The target is the KEOPS complex Pcc1-like subunit from Halobacteria, possibly a single domain of the full sequence, and the binder is a nanobody.

Target sequence: MARAHDAVLSFSFEDERRARIVERSVRPEVGQIAGDRTTASLDREGETVTVTVSADDLVALRAGINTWSTLVSVGERADAVATGRY

Starting nanobody sequence: QVQLQESGGGLVQAGGSLRLSCTASGRTSRLLLMGWFRQAPGKEREFVATVNRKSGSTDYADSVKGRFTISRDNAKNTVYLQMNSLKPEDTAVYYCAAAKFYTTIPELFAQYWGQGTQVTVSS

Predicted complex (target, then binder):
């Protein structure tokens, strides 16, 4: 099914180590996020994690953006707890 | 959880100026984009302006270019919208918005929203 809309989300972290940890925590969710109307791909280069969200319509695109920004935030907080950072 | 508080709305005559402020509080580390949307009665909410807090880069809707200027004060977690040469069609509720990521679609950047402040431009 062709998706009509794409958005690129770029999340920049303090350093490459932080970005790798976040990438590892969210990468398993690629392909597992339920949604007939969105898909996503994940990439990391240096300290930046990039999520590309594709969706059937703008409502679905907004929902996908919200989902992935939340997942990245959760991954970031999990690292902060594990390392004693907040 | 990021909370956004707008201020500076009000009534102004056409041709006049008004300056809106938005201050972010809560978990504001890594906030990257801050900006403004507006919604006129009976119309959909529309993008107005955004600023990248790290680079200083700005983007504007065509309808406000040349009349509105967005600026930032990172020490205060605050952005401002200077609105000059106001027209009756600028009448709307203006919402502050923010995000912790960059996106290629500025109309959809908003991750967090303020409560809105009314701007009314009389002729």
């Amino acid at each position: 099914m062709a998706r009509a809309h794409d958005a690129v989300l770029s999340f920049s972290f303090e350093d490459e180590r932080r970005a790798r940890i976040v990438e590892r925590s969210v990468r398993p969710e690629v392909g597992q996020i339920a949604g007939d109307r969105t898909t996503a791909s994940l990439d990391r280069e240096g300290e930046t994690v990039t999520v590309t969200v594709s969706a059937d319509d703008l409502v679905a695109l907004r929902a996908g953006i919200n989902t992935w920004s939340t997942l990245v935030s959760v991954g970031e907080r999990a690292d902060a707890v594990a390392t004693g950072r907040y | 959880q990021v909370q956004l508080q707008e201020s500076g709305g009000g009534l102004v005559q056409a041709g006049g100026s008004l300056r809106l402020s938005c201050t972010a509080s809560g978990r504001t580390s890594r906030l990257l984009l801050m900006g403004w949307f507006r919604q006129a009665p009976g119309k959909e909410r529309e993008f107005v302006a955004t600023v990248n807090r790290k680079s200083g880069s700005t983007d504007y809707a065509d309808s406000v270019k040349g009349r509105f200027t967005i600026s930032r004060d990172n020490a205060k977690n605050t952005v401002y919208l200077q609105m000059n040469s106001l027209k009756p069609e600028d009448t709307a509720v203006y919402y502050c918005a923010a995000a912790k990521f960059y996106t290629t679609i500025p109309e959809l950047f908003a991750q967090y929203w303020g409560q809105g402040t009314q701007v009314t431009v009389s002729s």

The structures and the changes in binding described here all come from a computational model judging predicted complexes; none of it was measured. Residues are numbered sequentially along each chain.

The first candidate carried Arg30→Ile in CDR1. In the starting design, the Arg30 side chain hydrogen-bonded to the backbone of target Ser12, lay against target Phe13 and Glu76, and formed a salt bridge with Glu76. Predicted binding was reduced, and the starting design remained the incumbent. The model did not settle on a reliable placement for the variant, so its new contacts cannot be read. A plausible reason is that isoleucine has no charge to pair with the target's glutamate.

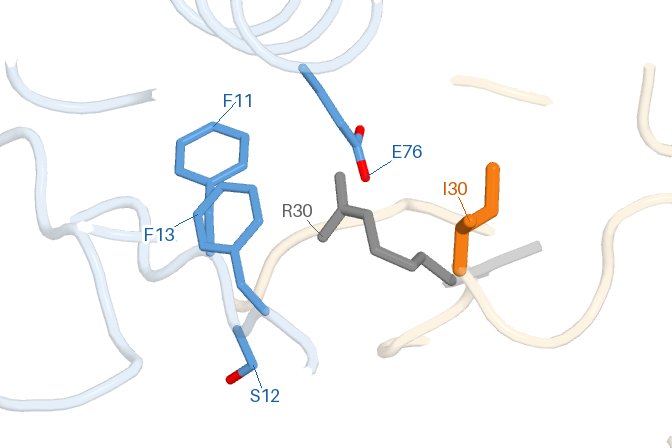
Close-up of Arg30→Ile, with the old side chain in gray, the new one in orange and target residues Phe11, Ser12, Phe13 and Glu76 in blue. Each close-up shows one of several predicted models, with close polar atoms joined by dashes; a bond that most other predictions lack is treated as absent in the text.

The next candidate combined Ser29→Phe + Leu33→Glu + Ile105→Arg. Binder residues Ser29 and Leu33, both in CDR1, had no lasting contact with the target, while Ile105 in CDR3 rested on target Ala7. Predicted binding was essentially unchanged, and the incumbent stayed. Arg105 kept the contact with Ala7 and added a side-chain hydrogen bond to the backbone of target Asp6. Phe29 and Glu33 still made no steady contact. Elsewhere, binder Arg27 no longer sat near the like-charged target Arg77, but Arg30 lost its hydrogen bond to Ser12 and its packing on Phe13. These gains and losses may have offset one another, though the combination cannot show which mutation did what.

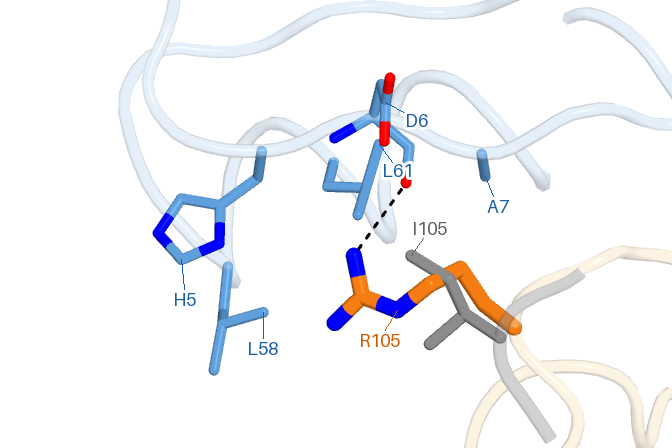
Close-up of Ile105→Arg, with target residues His5, Asp6, Ala7, Leu58 and Leu61.

Phe109→Leu came next, late in CDR3. Phe109 had only grazed target Arg62. Predicted binding was sharply reduced, so the incumbent was kept. No dependable pose emerged for the variant, and the slight contact made by the original phenylalanine does not explain so large a loss. The aromatic ring may matter more for supporting the loop inside the binder than for touching the target, but that is only a possibility.

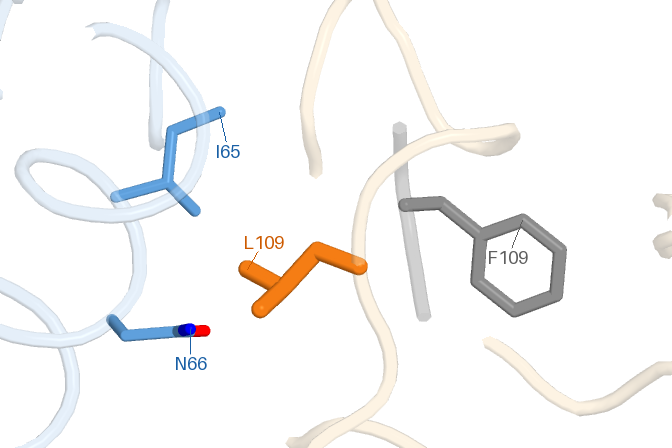
Close-up of Phe109→Leu, with target residues Ile65 and Asn66.

Thr104→Ser was then tested in the middle of CDR3. Thr104 paired backbone to backbone with target Val8, added a side-chain hydrogen bond to that residue's backbone, and packed against it. Predicted binding was unchanged, and the incumbent stood. Ser104 kept both hydrogen bonds but lost the packing, as might be expected from a side chain one methyl group smaller. Around it, binder Gln111 gained a hydrogen bond to target Ser73, while Thr103 lost its hydrogen bond to the backbone of Val8, and the backbones of Leu108 and Ala110 lost theirs to target Arg62.

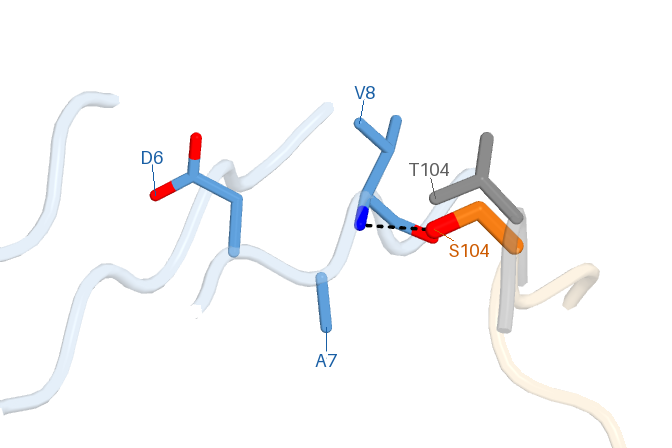
Close-up of Thr104→Ser, with target residues Asp6, Ala7 and Val8.

Arg30→Thr returned to the CDR1 arginine, with its salt bridge to Glu76, its hydrogen bond to the Ser12 backbone and its packing on Phe13 and Glu76. Predicted binding was reduced, and the incumbent was retained. Thr30 made only a glancing contact with Glu76, and the backbone hydrogen bond from binder Ala110 to target Arg62 also disappeared. Threonine is polar, but it is probably too short, and it is uncharged, so it cannot replace the salt bridge.

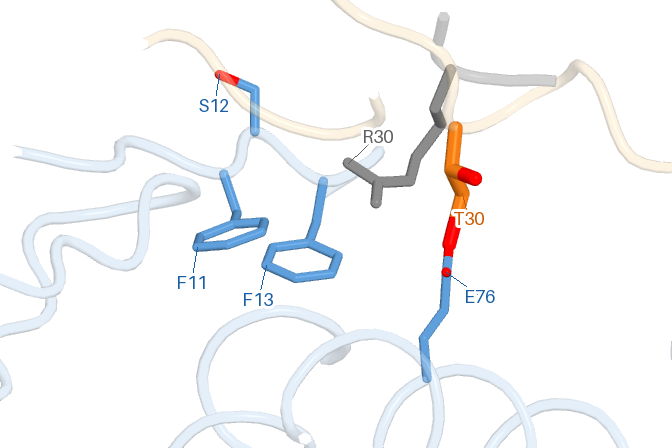
Close-up of Arg30→Thr, with target residues Phe11, Ser12, Phe13 and Glu76.

In Glu107→Gln, the mutation replaced a CDR3 residue whose only target contact was a marginal one with Arg62. Predicted binding was improved, and this candidate became the incumbent, carrying Gln107 forward. The contacts do not explain the gain: Gln107 had no steady partner on the target, and the backbone hydrogen bonds from Leu108 and Ala110 to Arg62 were absent. The mutation removes a negative charge, but how that helped cannot be read from the interface.

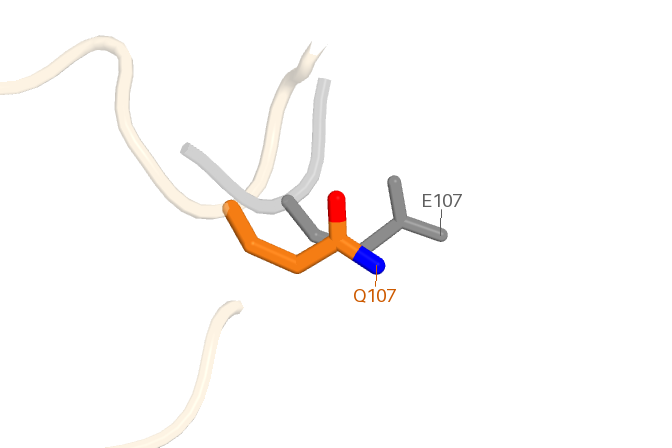
Close-up of Glu107→Gln, with no target residue near enough to be drawn.

Ala110→Tyr placed a large aromatic side chain near the end of CDR3. In the new incumbent, Ala110 had no lasting contact with the target. Predicted binding was sharply reduced, and the incumbent was unchanged. The model gave no trustworthy pose, so the cause stays open; the simplest inference is that this position has little room for so much added bulk.

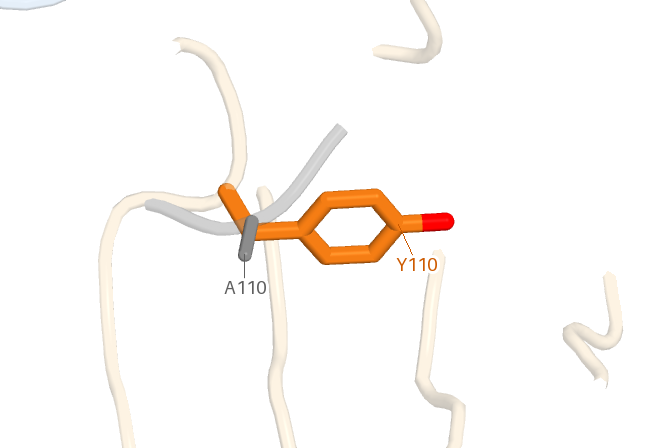
Close-up of Ala110→Tyr, with the variant laid onto the earlier design's pose and no target residue near enough to be drawn.

A triple candidate followed: Arg27→Met + Arg30→Tyr + Phe101→Gly. Arg27 sat near target Arg77, a like charge, and Arg30 held its usual contacts with Ser12, Phe13 and Glu76. Phe101, in CDR3, packed on target Leu9, Phe11, Ile65 and Ser69. Predicted binding was greatly reduced, leaving the incumbent in place. Without a reliable pose, the loss cannot be divided among the three mutations, although glycine certainly has no side chain with which to cover the surface that Phe101 had covered.

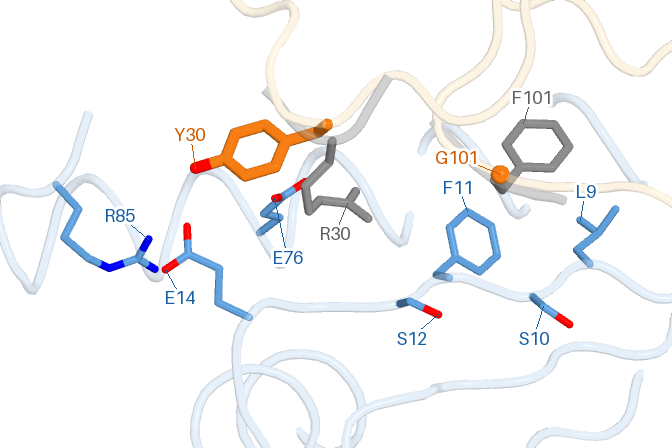
Close-up of Arg30→Tyr and Phe101→Gly, with the variant laid onto the earlier design's pose and target residues Leu9, Ser10, Phe11, Ser12, Glu14, Glu76 and Arg85.

Another triple was Arg30→Val + Phe101→Asp + Leu108→Glu. Arg30 and Phe101 had the contacts just described, and Leu108 in CDR3 packed on target Leu61, Arg62 and Ile65. Predicted binding was again much reduced, and the incumbent held. No confident placement was found. Two acidic side chains now stood where hydrophobic ones had met a largely hydrophobic surface, which is a likely problem, but the individual effects cannot be separated.

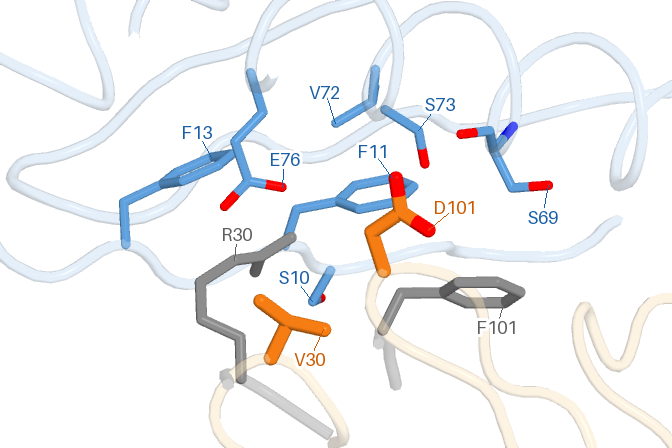
Close-up of Phe101→Asp and Arg30→Val, with the variant laid onto the earlier design's pose and target residues Ser10, Phe11, Phe13, Ser69, Val72, Ser73 and Glu76.

Arg30→Phe tested an aromatic ring alone in place of the arginine that bridged Ser12, Phe13 and Glu76. Predicted binding was sharply reduced, with no change of incumbent. The new contacts could not be assigned with confidence. Phenylalanine offers bulk but no positive charge for Glu76, which probably counts against it.

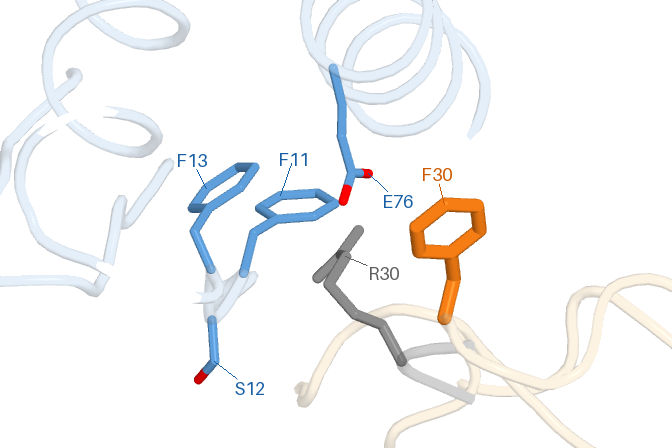
Close-up of Arg30→Phe, with target residues Phe11, Ser12, Phe13 and Glu76.

Arg30→Tyr, now on its own, replaced the same salt bridge, hydrogen bond and packing with a ring bearing a hydroxyl group. Predicted binding was greatly reduced, and the incumbent remained. Again the pose was too uncertain to interpret. The hydroxyl can form hydrogen bonds, but it evidently did not make up for the lost arginine, perhaps because it too lacks the positive charge.

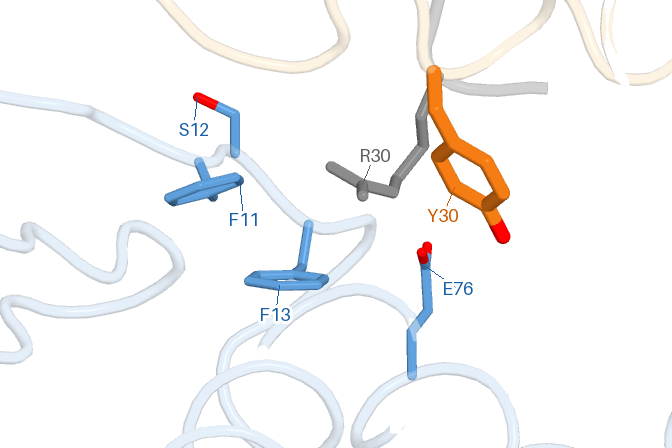
Close-up of Arg30→Tyr, with target residues Phe11, Ser12, Phe13 and Glu76.

The following candidate joined Leu32→Glu + Tyr102→Glu + Thr104→Ser. Leu32, in CDR1, had no steady target contact. Tyr102 paired backbone to backbone with target Ser10 and packed on it, while Thr104 made its two hydrogen bonds to Val8 and packed there. Predicted binding was improved, and all three mutations joined Gln107 in the new incumbent. Glu32 came lightly near target Ser10 and Ser12. Glu102 kept the backbone pairing without the packing, Ser104 kept all of its predecessor's contacts, and Phe101 no longer packed on Ile65. Thr104→Ser alone had made no difference in the earlier background, so the gain may lie with the glutamates or with the combination; the contacts do not settle it.

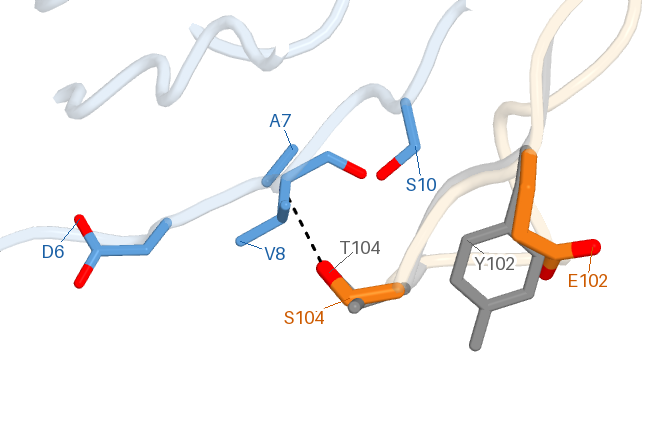
Close-up of Thr104→Ser and Tyr102→Glu, with target residues Asp6, Ala7, Val8 and Ser10.

Ser104→Trp then changed the residue that held Val8 through backbone pairing, a side-chain hydrogen bond and packing. Predicted binding was sharply reduced, and the incumbent kept its place. Trp104 still packed on Val8, but both hydrogen bonds were gone, even as Phe101 regained contact with Ile65. The likely reason is size: the large indole may keep the two backbones from coming close enough to pair.

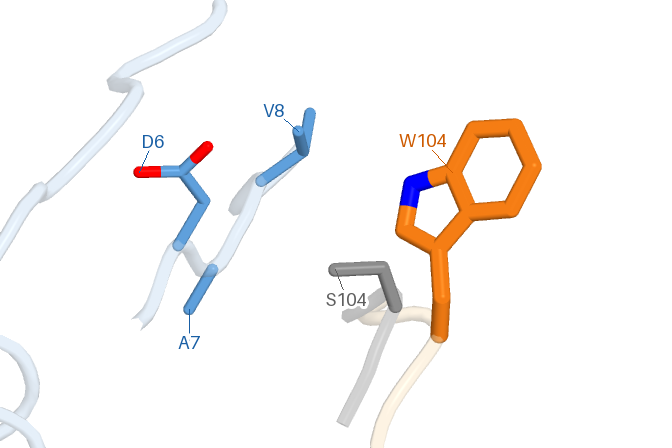
Close-up of Ser104→Trp, with target residues Asp6, Ala7 and Val8.

Arg30→Leu again replaced the arginine's salt bridge to Glu76, its hydrogen bond to Ser12 and its packing on Phe13 and Glu76. Predicted binding was reduced, and the incumbent stayed. This time the contacts were readable: Leu30 still packed on Phe13 and Glu76, but both polar interactions were lost. That suggests packing alone is not enough here.

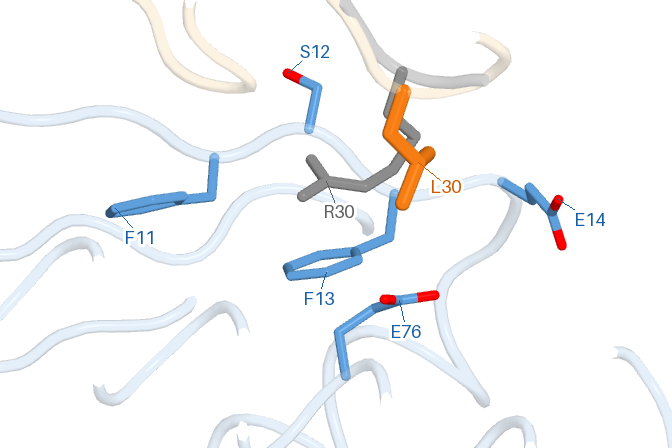
Close-up of Arg30→Leu, with target residues Phe11, Ser12, Phe13, Glu14 and Glu76.

With Arg30→Asp, the same contacts were exposed to a reversal of charge. Predicted binding was greatly reduced, and the incumbent was not replaced. Asp30 lay against Glu76, placing two negative charges side by side, and their repulsion is the probable reason.

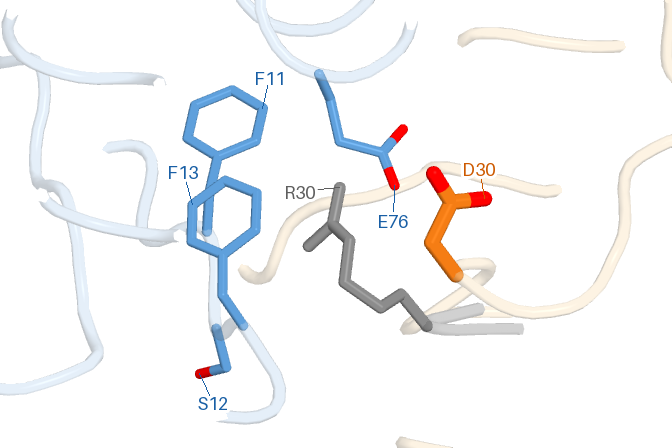
Close-up of Arg30→Asp, with target residues Phe11, Ser12, Phe13 and Glu76.

Phe101→Gly + Glu102→Tyr + Ser104→Asn altered three neighbors in CDR3. Phe101 packed on target Leu9, Phe11 and Ser69, Glu102 paired with the Ser10 backbone, and Ser104 held Val8. Predicted binding was sharply reduced, and the incumbent survived. Tyr102 kept the backbone pairing and packed on Ser10, and Asn104 preserved every contact with Val8. Gly101, however, only skimmed Ser10 and Phe11, although binder Phe109 moved onto Leu9, Phe11 and Ile65. The missing ring at 101 is the likeliest cause, but this combination does not prove it.

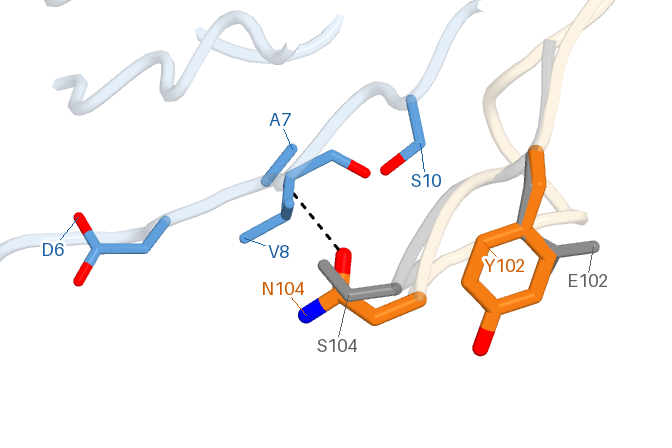
Close-up of Ser104→Asn and Glu102→Tyr, with target residues Asp6, Ala7, Val8 and Ser10.

Phe101→Leu tested that position by itself, replacing the ring that packed on Leu9, Phe11 and Ser69. Predicted binding was greatly reduced, and the incumbent was kept. Leu101 packed only on Phe11. Ile105 picked up Leu61 and Ile65, and Phe109 picked up Ile65, but Ser104 lost its packing on Val8 and Leu108 lost Leu61 and Ile65. Leucine is hydrophobic but smaller and not aromatic, so it probably cannot cover the same surface.

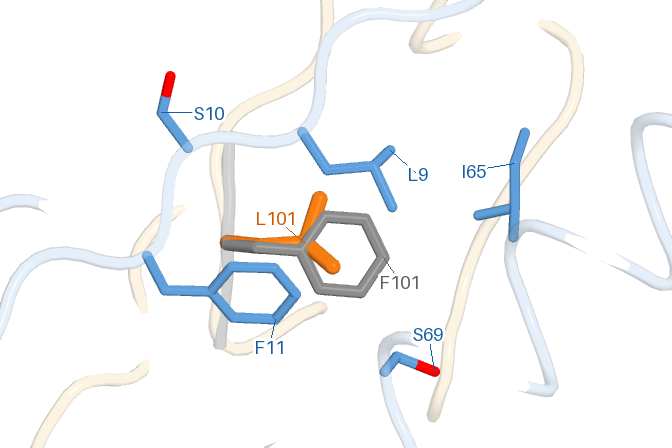
Close-up of Phe101→Leu, with target residues Leu9, Ser10, Phe11, Ile65 and Ser69.

Thr103→Ile replaced a CDR3 side chain that hydrogen-bonded to the backbone of target Val8. Predicted binding was improved, and Ile103 was carried into the incumbent. The hydrogen bond was given up, but Ile103 packed on target Ala7, Leu9 and Ile65. A hydrophobic side chain meeting a hydrophobic patch is the likely source of the gain.

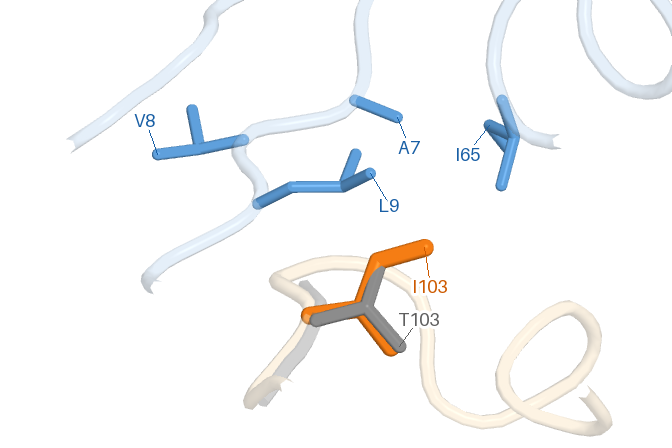
Close-up of Thr103→Ile, with target residues Ala7, Val8, Leu9 and Ile65.

That candidate was the best overall. It differed from the starting design by Leu32→Glu, Tyr102→Glu, Thr103→Ile, Thr104→Ser and Glu107→Gln, and its predicted binding was greatly improved over the start.

Final nanobody sequence: QVQLQESGGGLVQAGGSLRLSCTASGRTSRLELMGWFRQAPGKEREFVATVNRKSGSTDYADSVKGRFTISRDNAKNTVYLQMNSLKPEDTAVYYCAAAKFEISIPQLFAQYWGQGTQVTVSS

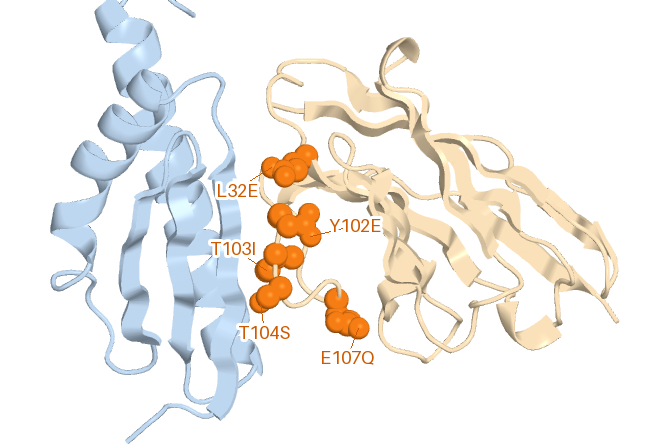
The whole final complex, with the target in pale blue, the binder in pale orange and the side chains that differ from the start as orange spheres.

Taken together, the predictions favor a binder that meets three features of this target. The first is the acidic Glu76, beside Phe13 and the Ser12 backbone. Arginine at binder position 30 suited it, and every replacement tested alone, whether aliphatic, aromatic, small and polar, or acidic, reduced predicted binding. Lysine was not tested.

The second is the hydrophobic surface formed by target Ala7, Leu9, Phe11, Leu61 and Ile65. Phenylalanine at 101 was favored, since even leucine was costly; glycine and aspartate there also accompanied large losses, but only in combinations. Isoleucine at 103 added useful cover, and leucine at 108 packed nearby, though its importance was never isolated.

The third is the strand backbone at Val8 and Ser10. Position 104 favored a small side chain, with serine and threonine about equal and tryptophan damaging. At 102 the backbone did the pairing, and glutamate was accepted as part of an improved combination. Beyond these contacts, the predictions favor keeping phenylalanine at 109, avoiding tyrosine at 110 and using glutamine at 107, even though the interface does not fully explain why.